Scientist: An arginine in a loop stands out at this site on a VapC family toxin from Acidocella sp. The target sequence is MVLLDTPSLLWWINRDNKLSPRALGAIEAERPGGEIIVSTLSAYQIARWVHEGRLELSMSPADWFARLQAAPEITLAPIDAPLALQAAPLPLAHAAARLLIAQARRLNCPLITQNPALAGAGLAKIIW

The starting nanobody, numbered sequentially along its chain, is QVQLVESGGGLVQAGDSLRLSCAASGLTISSYILGWFRQAPGREREFVASISRSGKTRYGTDSVKGRFAISRDNAKNTMYLQMNSLKPEDTAVYYCAAGRFAINESSYDYWGQGTQVTVSS

This is the structural model for those sequences.
Amino acid sequence: MVLLDTPSLLWWINRDNKLSPRALGAIEAERPGGEIIVSTLSAYQIARWVHEGRLELSMSPADWFARLQAAPEITLAPIDAPLALQAAPLPLAHAAARLLIAQARRLNCPLITQNPALAGAGLAKIIW
Amino acid sequence: QVQLVESGGGLVQAGDSLRLSCAASGLTISSYILGWFRQAPGREREFVASISRSGKTRYGTDSVKGRFAISRDNAKNTMYLQMNSLKPEDTAVYYCAAGRFAINESSYDYWGQGTQVTVSS
């Protein structure tokens, strides 16, 4: 299984070449097993970015995420109180990064991210 | 071939105003979210402002929001950054950018080469 950060999810869905070949290969390898993992944090981030004018979708964020969730290759990973408590002390500047690393650690799977701060931190296995 | 070219930078005194322009060629800006970034020597590039296709604006800090105004002119294929009440800490190279997403620095597809703004006290 692999966990996607939200930029990687958006690039993968839109077939954007900013998604590295190594990241694309790792994601596509998990398609048959339905183990492309998307955090519910991504629903929050997408809705926030649409609200802020940083992202434009062809439909509401709720409808967009409902269609994503229905895809057989996608598995949602929810955020709960134990995860939030595990994320809080992580030595990372941003809450979203702390939550996502904690989630990758709980799932014991690689995180797909371009973020160099995460790649260099040694807190989880990173693929890019 | 896509190009973004910044202009309007220069040396000014604290309290002065400048208007930066970013002229696009090889792309139609009406299809893009547009942004301004800046980089002071020895520092990481930081977000200044963005404007969506529909004209919704976003600013990096409250100080910038009160002094800077981003705008776009789709007919002229150009965007602008009006900078008022300039401070020495605004000294940086300013870059324009265009992208279909404006979620982080890496999400922008095209970048200009930059224009220097220097604010003396």

Colleague: Every structure here is computed, and binding effects are inferred from those models rather than measured.

Scientist: Binder Ser106 in CDR3 grazes target Trp11, Lys18 and Gln114. Does the p.Ser106Asp variant lose affinity?

Colleague: No, predicted affinity is preserved. Aspartate stays at the fringe of the same residues, apparently too peripheral for its charge to matter. Serine stays.

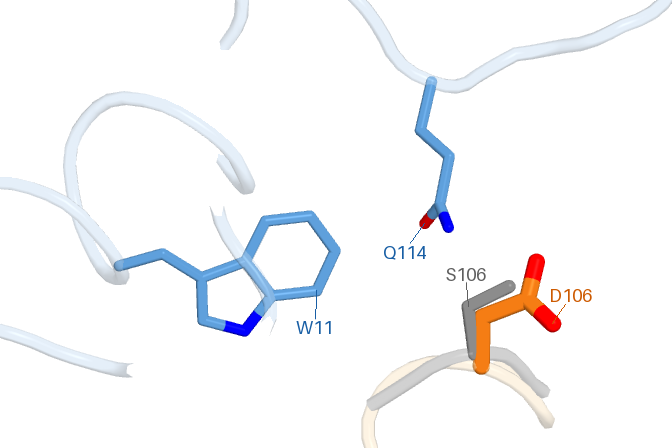
The p.Ser106Asp edit near Trp11 and Gln114, with the old side chain gray, the new one orange and target residues blue. Here and below, any dashes link polar atoms that lie close in one sampled model; the description keeps to bonds found in a majority of the models.

Scientist: Phe101 in CDR3 rests against target Trp11, Asn14 and Leu55. Does p.Phe101Ser leave affinity intact?

Colleague: Predicted affinity actually increases, so the edit is kept. Serine only brushes target Arg54 and Leu55, while binder Ser106 now settles against Trp11. Removing the ring may let the loop seat better.

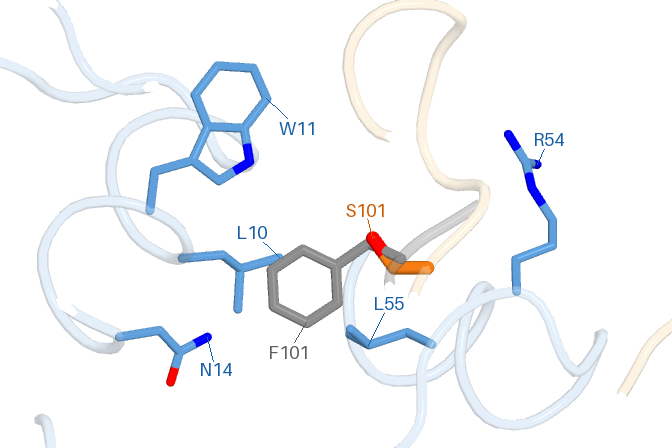
The p.Phe101Ser edit with target Trp11, Asn14, Arg54 and Leu55.

Scientist: Ala102 in CDR3 lies against target Arg54 and hydrogen-bonds to it through its backbone. Does p.Ala102Gly retain, exceed or fall short of the best design so far?

Colleague: It falls short in the prediction. The hydrogen bonds survive and binder Ile103 gains contact with target Leu55, but position 102 stops packing against Arg54. The methyl probably supplies both contact and loop stiffness.

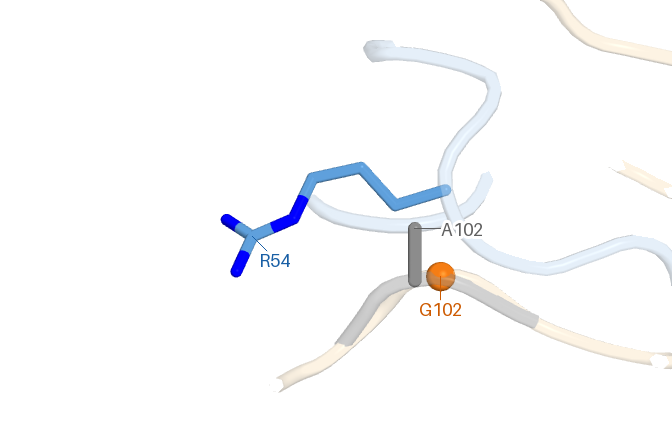
The p.Ala102Gly edit beside target Arg54.

Scientist: Binder Ser106 now touches target Trp11 and hydrogen-bonds to Gln114. Does p.Ser106Ala reduce the hold?

Colleague: No, the modelled hold is essentially unaffected. Alanine keeps the Trp11 contact without the hydrogen bond, suggesting the hydroxyl adds little. The edit is not adopted here.

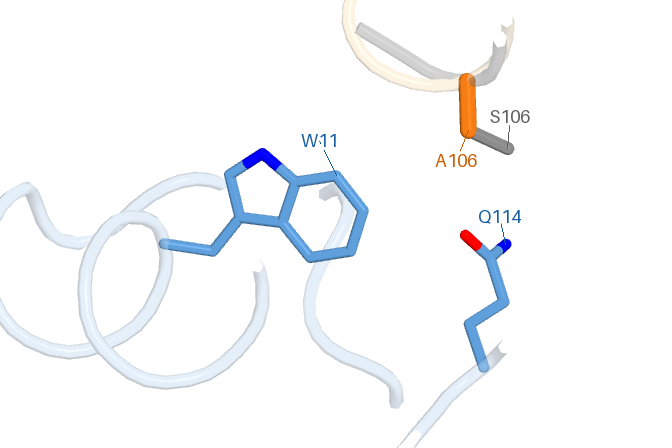
The p.Ser106Ala edit with target Trp11 and Gln114.

Scientist: Ser52 in CDR2 contacts target Gly53, and binder Ala102 holds Arg54. Does p.Ser52Pro + p.Ala102Ser damage binding?

Colleague: It does: predicted binding suffers badly, and no reliable complex emerges. Proline could distort CDR2, or the added hydroxyl could crowd Arg54, but the effects cannot be separated.

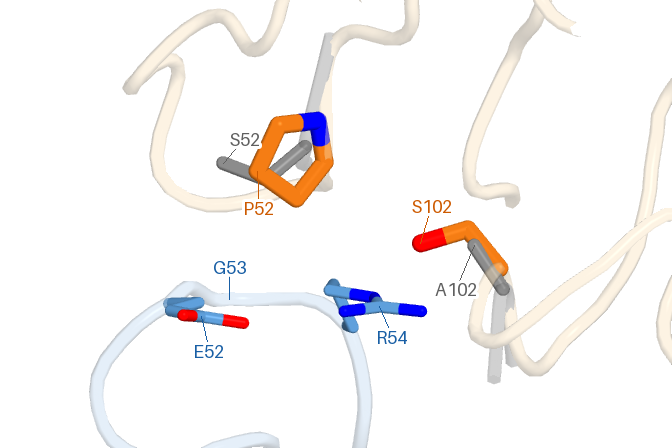
The p.Ser52Pro + p.Ala102Ser variant laid onto the earlier pose, with target Glu52, Gly53 and Arg54.

Scientist: Ile33 in CDR1 touches target Arg54, and binder Ser106 still meets Trp11 and Gln114. Does p.Ile33Phe + p.Ser106Ala weaken or strengthen the grip?

Colleague: It strengthens the predicted grip, and both edits carry forward. Phenylalanine spans target Arg54, Leu55 and Glu56, while Ala106 keeps the Trp11 contact. Binder Ser52 leaves Gly53 and, along with binder Ser54, hydrogen-bonds to Glu56. Since the alanine edit alone made little difference, the broad ring probably drives the gain.

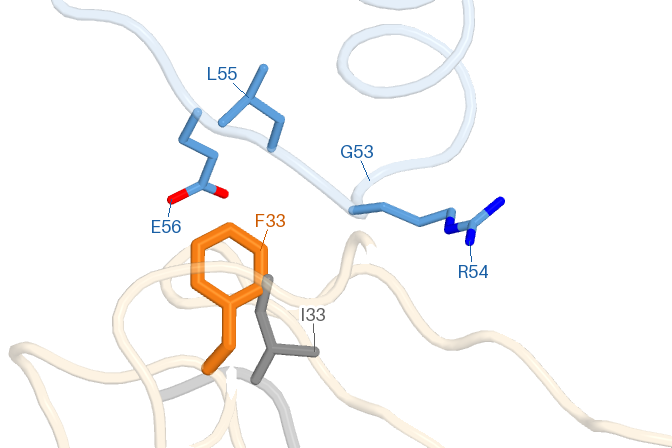
The p.Ile33Phe edit beside target Gly53, Arg54, Leu55 and Glu56.

Scientist: Ile103 in CDR3 nestles against target Pro7, Trp49 and Arg54, with a backbone hydrogen bond to that arginine. Does the p.Ile103Ala variant lose affinity?

Colleague: Yes, a great deal of predicted affinity is lost. Of that packing, alanine keeps only Trp49. Backbone bonds to Arg54, and new ones from binder Ala106 and Ser107 to target Lys18, do not compensate. This largely hydrophobic patch seems to need filling.

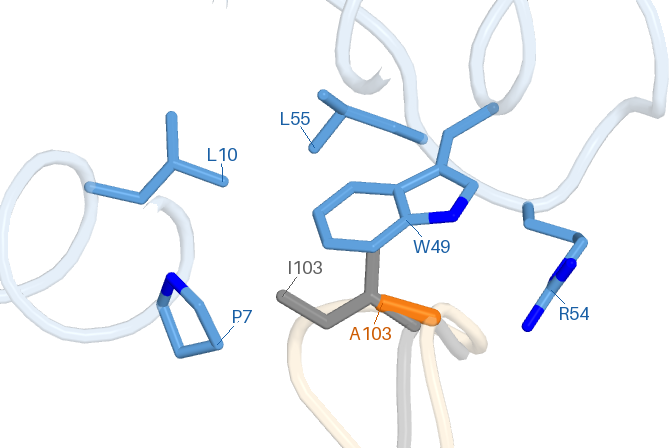
The p.Ile103Ala edit with target Pro7, Trp49, Arg54 and Leu55.

Scientist: Arg53 in CDR2 lies along target Glu56 and forms a salt bridge with it. Does p.Arg53Leu leave affinity intact?

Colleague: No, predicted affinity drops. Leucine still touches Glu56 but cannot pair with its charge, which likely explains the loss.

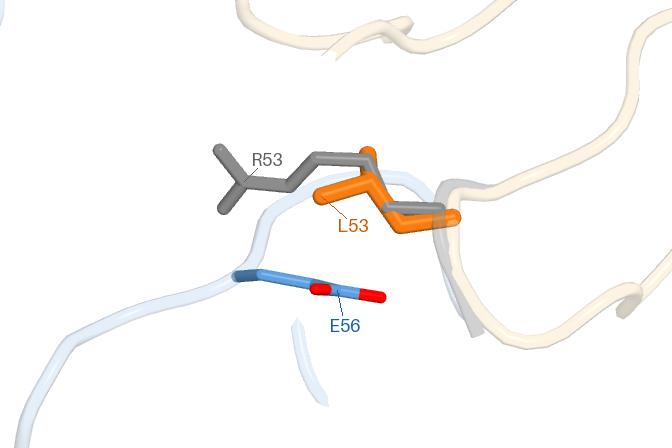
The p.Arg53Leu edit beside target Glu56.

Scientist: Binder Phe33 covers target Arg54, Leu55 and Glu56. How does p.Phe33Tyr compare with the best design so far?

Colleague: Its predicted binding falls short. Tyrosine keeps those contacts and hydrogen-bonds to the Glu56 backbone, but binder Ser52 and Ser54 lose their bonds to Glu56. The hydroxyl seems to displace a more useful network.

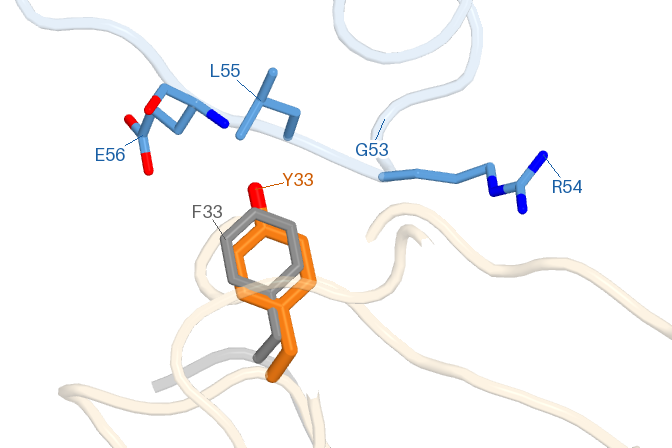
The p.Phe33Tyr edit with target Arg54, Leu55 and Glu56.

Scientist: Arg58 in CDR2 presses against target Arg54 despite their like charges, and Asn104 in CDR3 skims target Pro7 and Trp11. Does p.Arg58Gly + p.Asn104Leu reduce the hold?

Colleague: Yes, the modelled hold is greatly reduced, with no dependable pose. Glycine might loosen the backbone, or leucine might fit poorly; neither can be singled out.

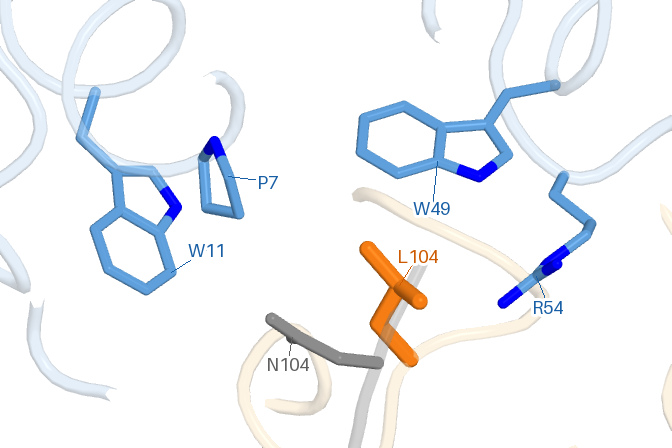
The p.Asn104Leu edit laid onto the earlier pose, with target Pro7, Trp11, Trp49 and Arg54.

Scientist: In CDR3, Ser107 lightly touches target Lys18, while Asp109 forms a salt bridge with that lysine and sits near target Asp16. Does p.Ser107Tyr + p.Asp109Trp damage binding?

Colleague: Predicted binding suffers severely, and the nanobody cannot be placed with confidence. Losing the charge pair or crowding this polar edge with two large aromatics could be responsible.

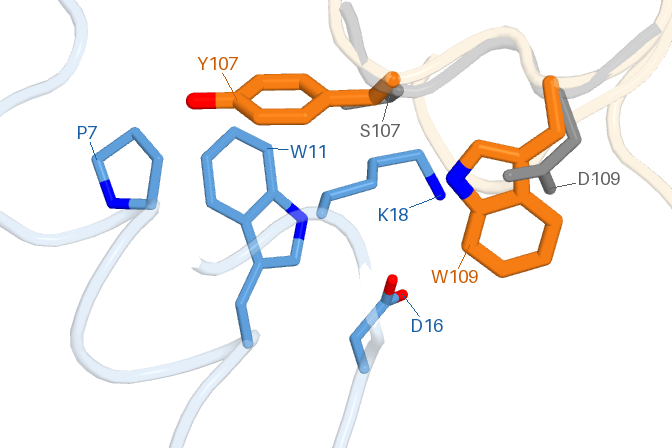
The p.Ser107Tyr + p.Asp109Trp variant laid onto the earlier pose, with target Trp11, Asp16 and Lys18.

Scientist: Back at binder Arg53, paired with target Glu56, does p.Arg53Asn weaken or strengthen the grip?

Colleague: It sharply weakens the predicted grip, leaving no credible pose. Asparagine lacks the charge, as leucine does, and may also pack less well. Polarity alone seems no substitute for the salt bridge.

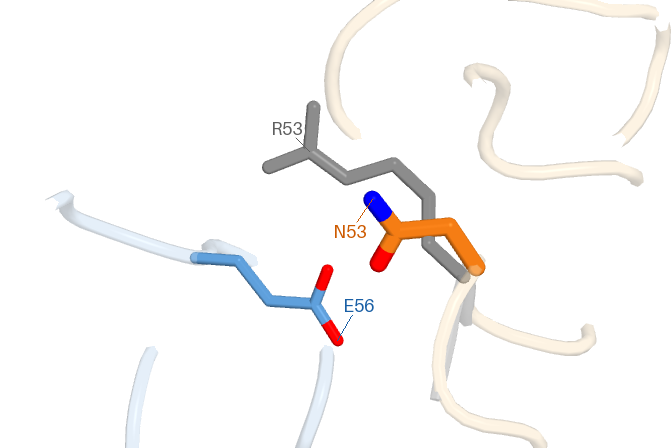
The p.Arg53Asn edit laid onto the earlier pose, beside target Glu56.

Scientist: Binder Arg58 still sits against target Arg54. Does the p.Arg58Pro variant lose affinity?

Colleague: No, it gains predicted affinity and becomes the best design so far. Proline keeps the contact without the like charge, although binder Ala102 and Ile103 each lose a backbone hydrogen bond to Arg54. Relieved repulsion is plausible, perhaps helped by rigidity. The earlier glycine also removed the charge, but it offered no side chain and came with another edit.

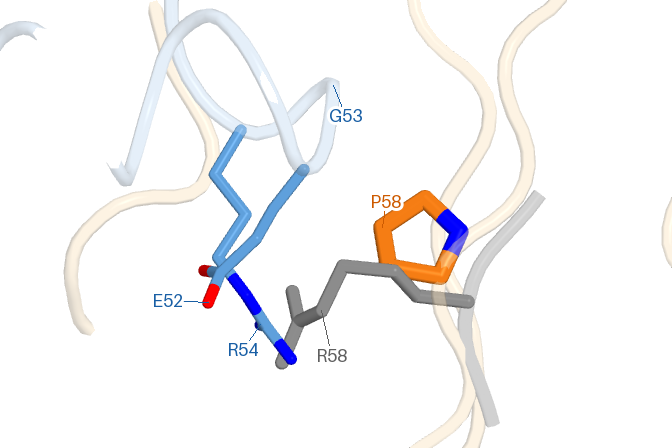
The p.Arg58Pro edit with target Glu52, Gly53 and Arg54.

Scientist: Binder Ile103 now contacts target Pro7, Trp49, Arg54 and Leu55. Does p.Ile103Glu leave affinity intact?

Colleague: No, predicted affinity plunges, and no trustworthy complex forms. Even with Arg54 nearby, burying a carboxylate among nonpolar groups is probably too costly.

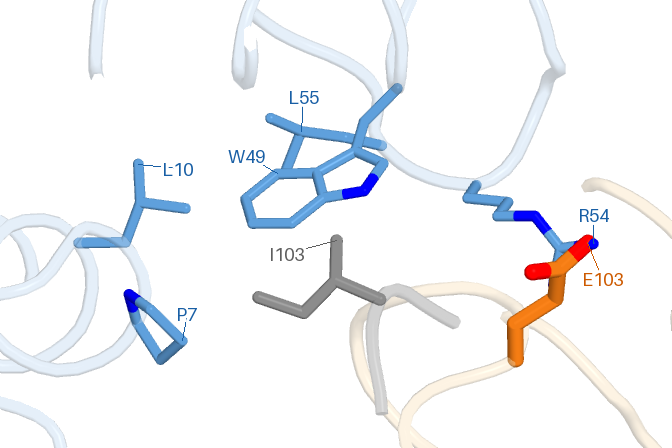
The p.Ile103Glu edit laid onto the earlier pose, with target Pro7, Trp49, Arg54 and Leu55.

Scientist: Binder Ser52 hydrogen-bonds to target Glu56. Does p.Ser52Tyr retain, exceed or fall short of the best design so far?

Colleague: It falls far short in the prediction. Tyrosine leans on target Gly53 and Arg54, both CDR2 serine positions lose their Glu56 bonds, and binder Phe33 loses target Leu55. CDR3 gains contacts with Arg54 and Leu55, but the bulky ring apparently disrupts more than it adds.

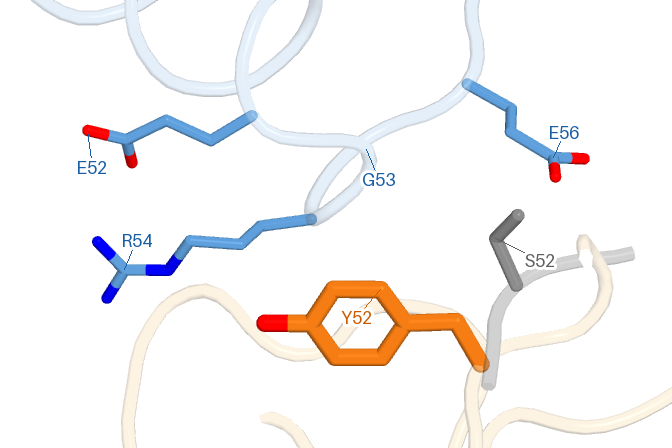
The p.Ser52Tyr edit with target Glu52, Gly53, Arg54 and Glu56.

Scientist: Which design is best overall?

Colleague: It carries p.Ile33Phe + p.Arg58Pro + p.Phe101Ser + p.Ser106Ala, with a confidently modelled interface and far better predicted binding than the start. Its sequence is QVQLVESGGGLVQAGDSLRLSCAASGLTISSYFLGWFRQAPGREREFVASISRSGKTPYGTDSVKGRFAISRDNAKNTMYLQMNSLKPEDTAVYYCAAGRSAINEASYDYWGQGTQVTVSS

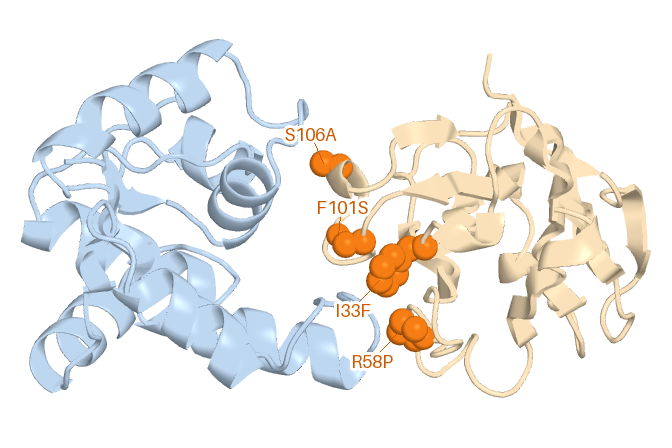
The final complex, target pale blue and binder pale orange, with side chains that differ from the start as orange spheres.

Scientist: So what does this target want from a binder?

Colleague: The predictions favor surrounding target Arg54 with uncharged packing from binder Phe33, framework Phe47, Pro58, Ala102 and Ile103, plus a backbone hydrogen bond from Ala102. Position 103 needs a sizeable hydrophobic side chain to reach target Pro7, Trp49 and Leu55. Target Glu56 is best met by a positive charge at binder position 53 and small hydrogen-bonding serines at 52 and 54. Serine suits position 101, while 106 is tolerant. Binder Asp109 pairs with target Lys18, though its contribution is never isolated.

On the binder, the predictions argue against bulk at 52, a ring hydroxyl at 33, a positive charge at 58, glycine at 102, and a small or acidic side chain at 103.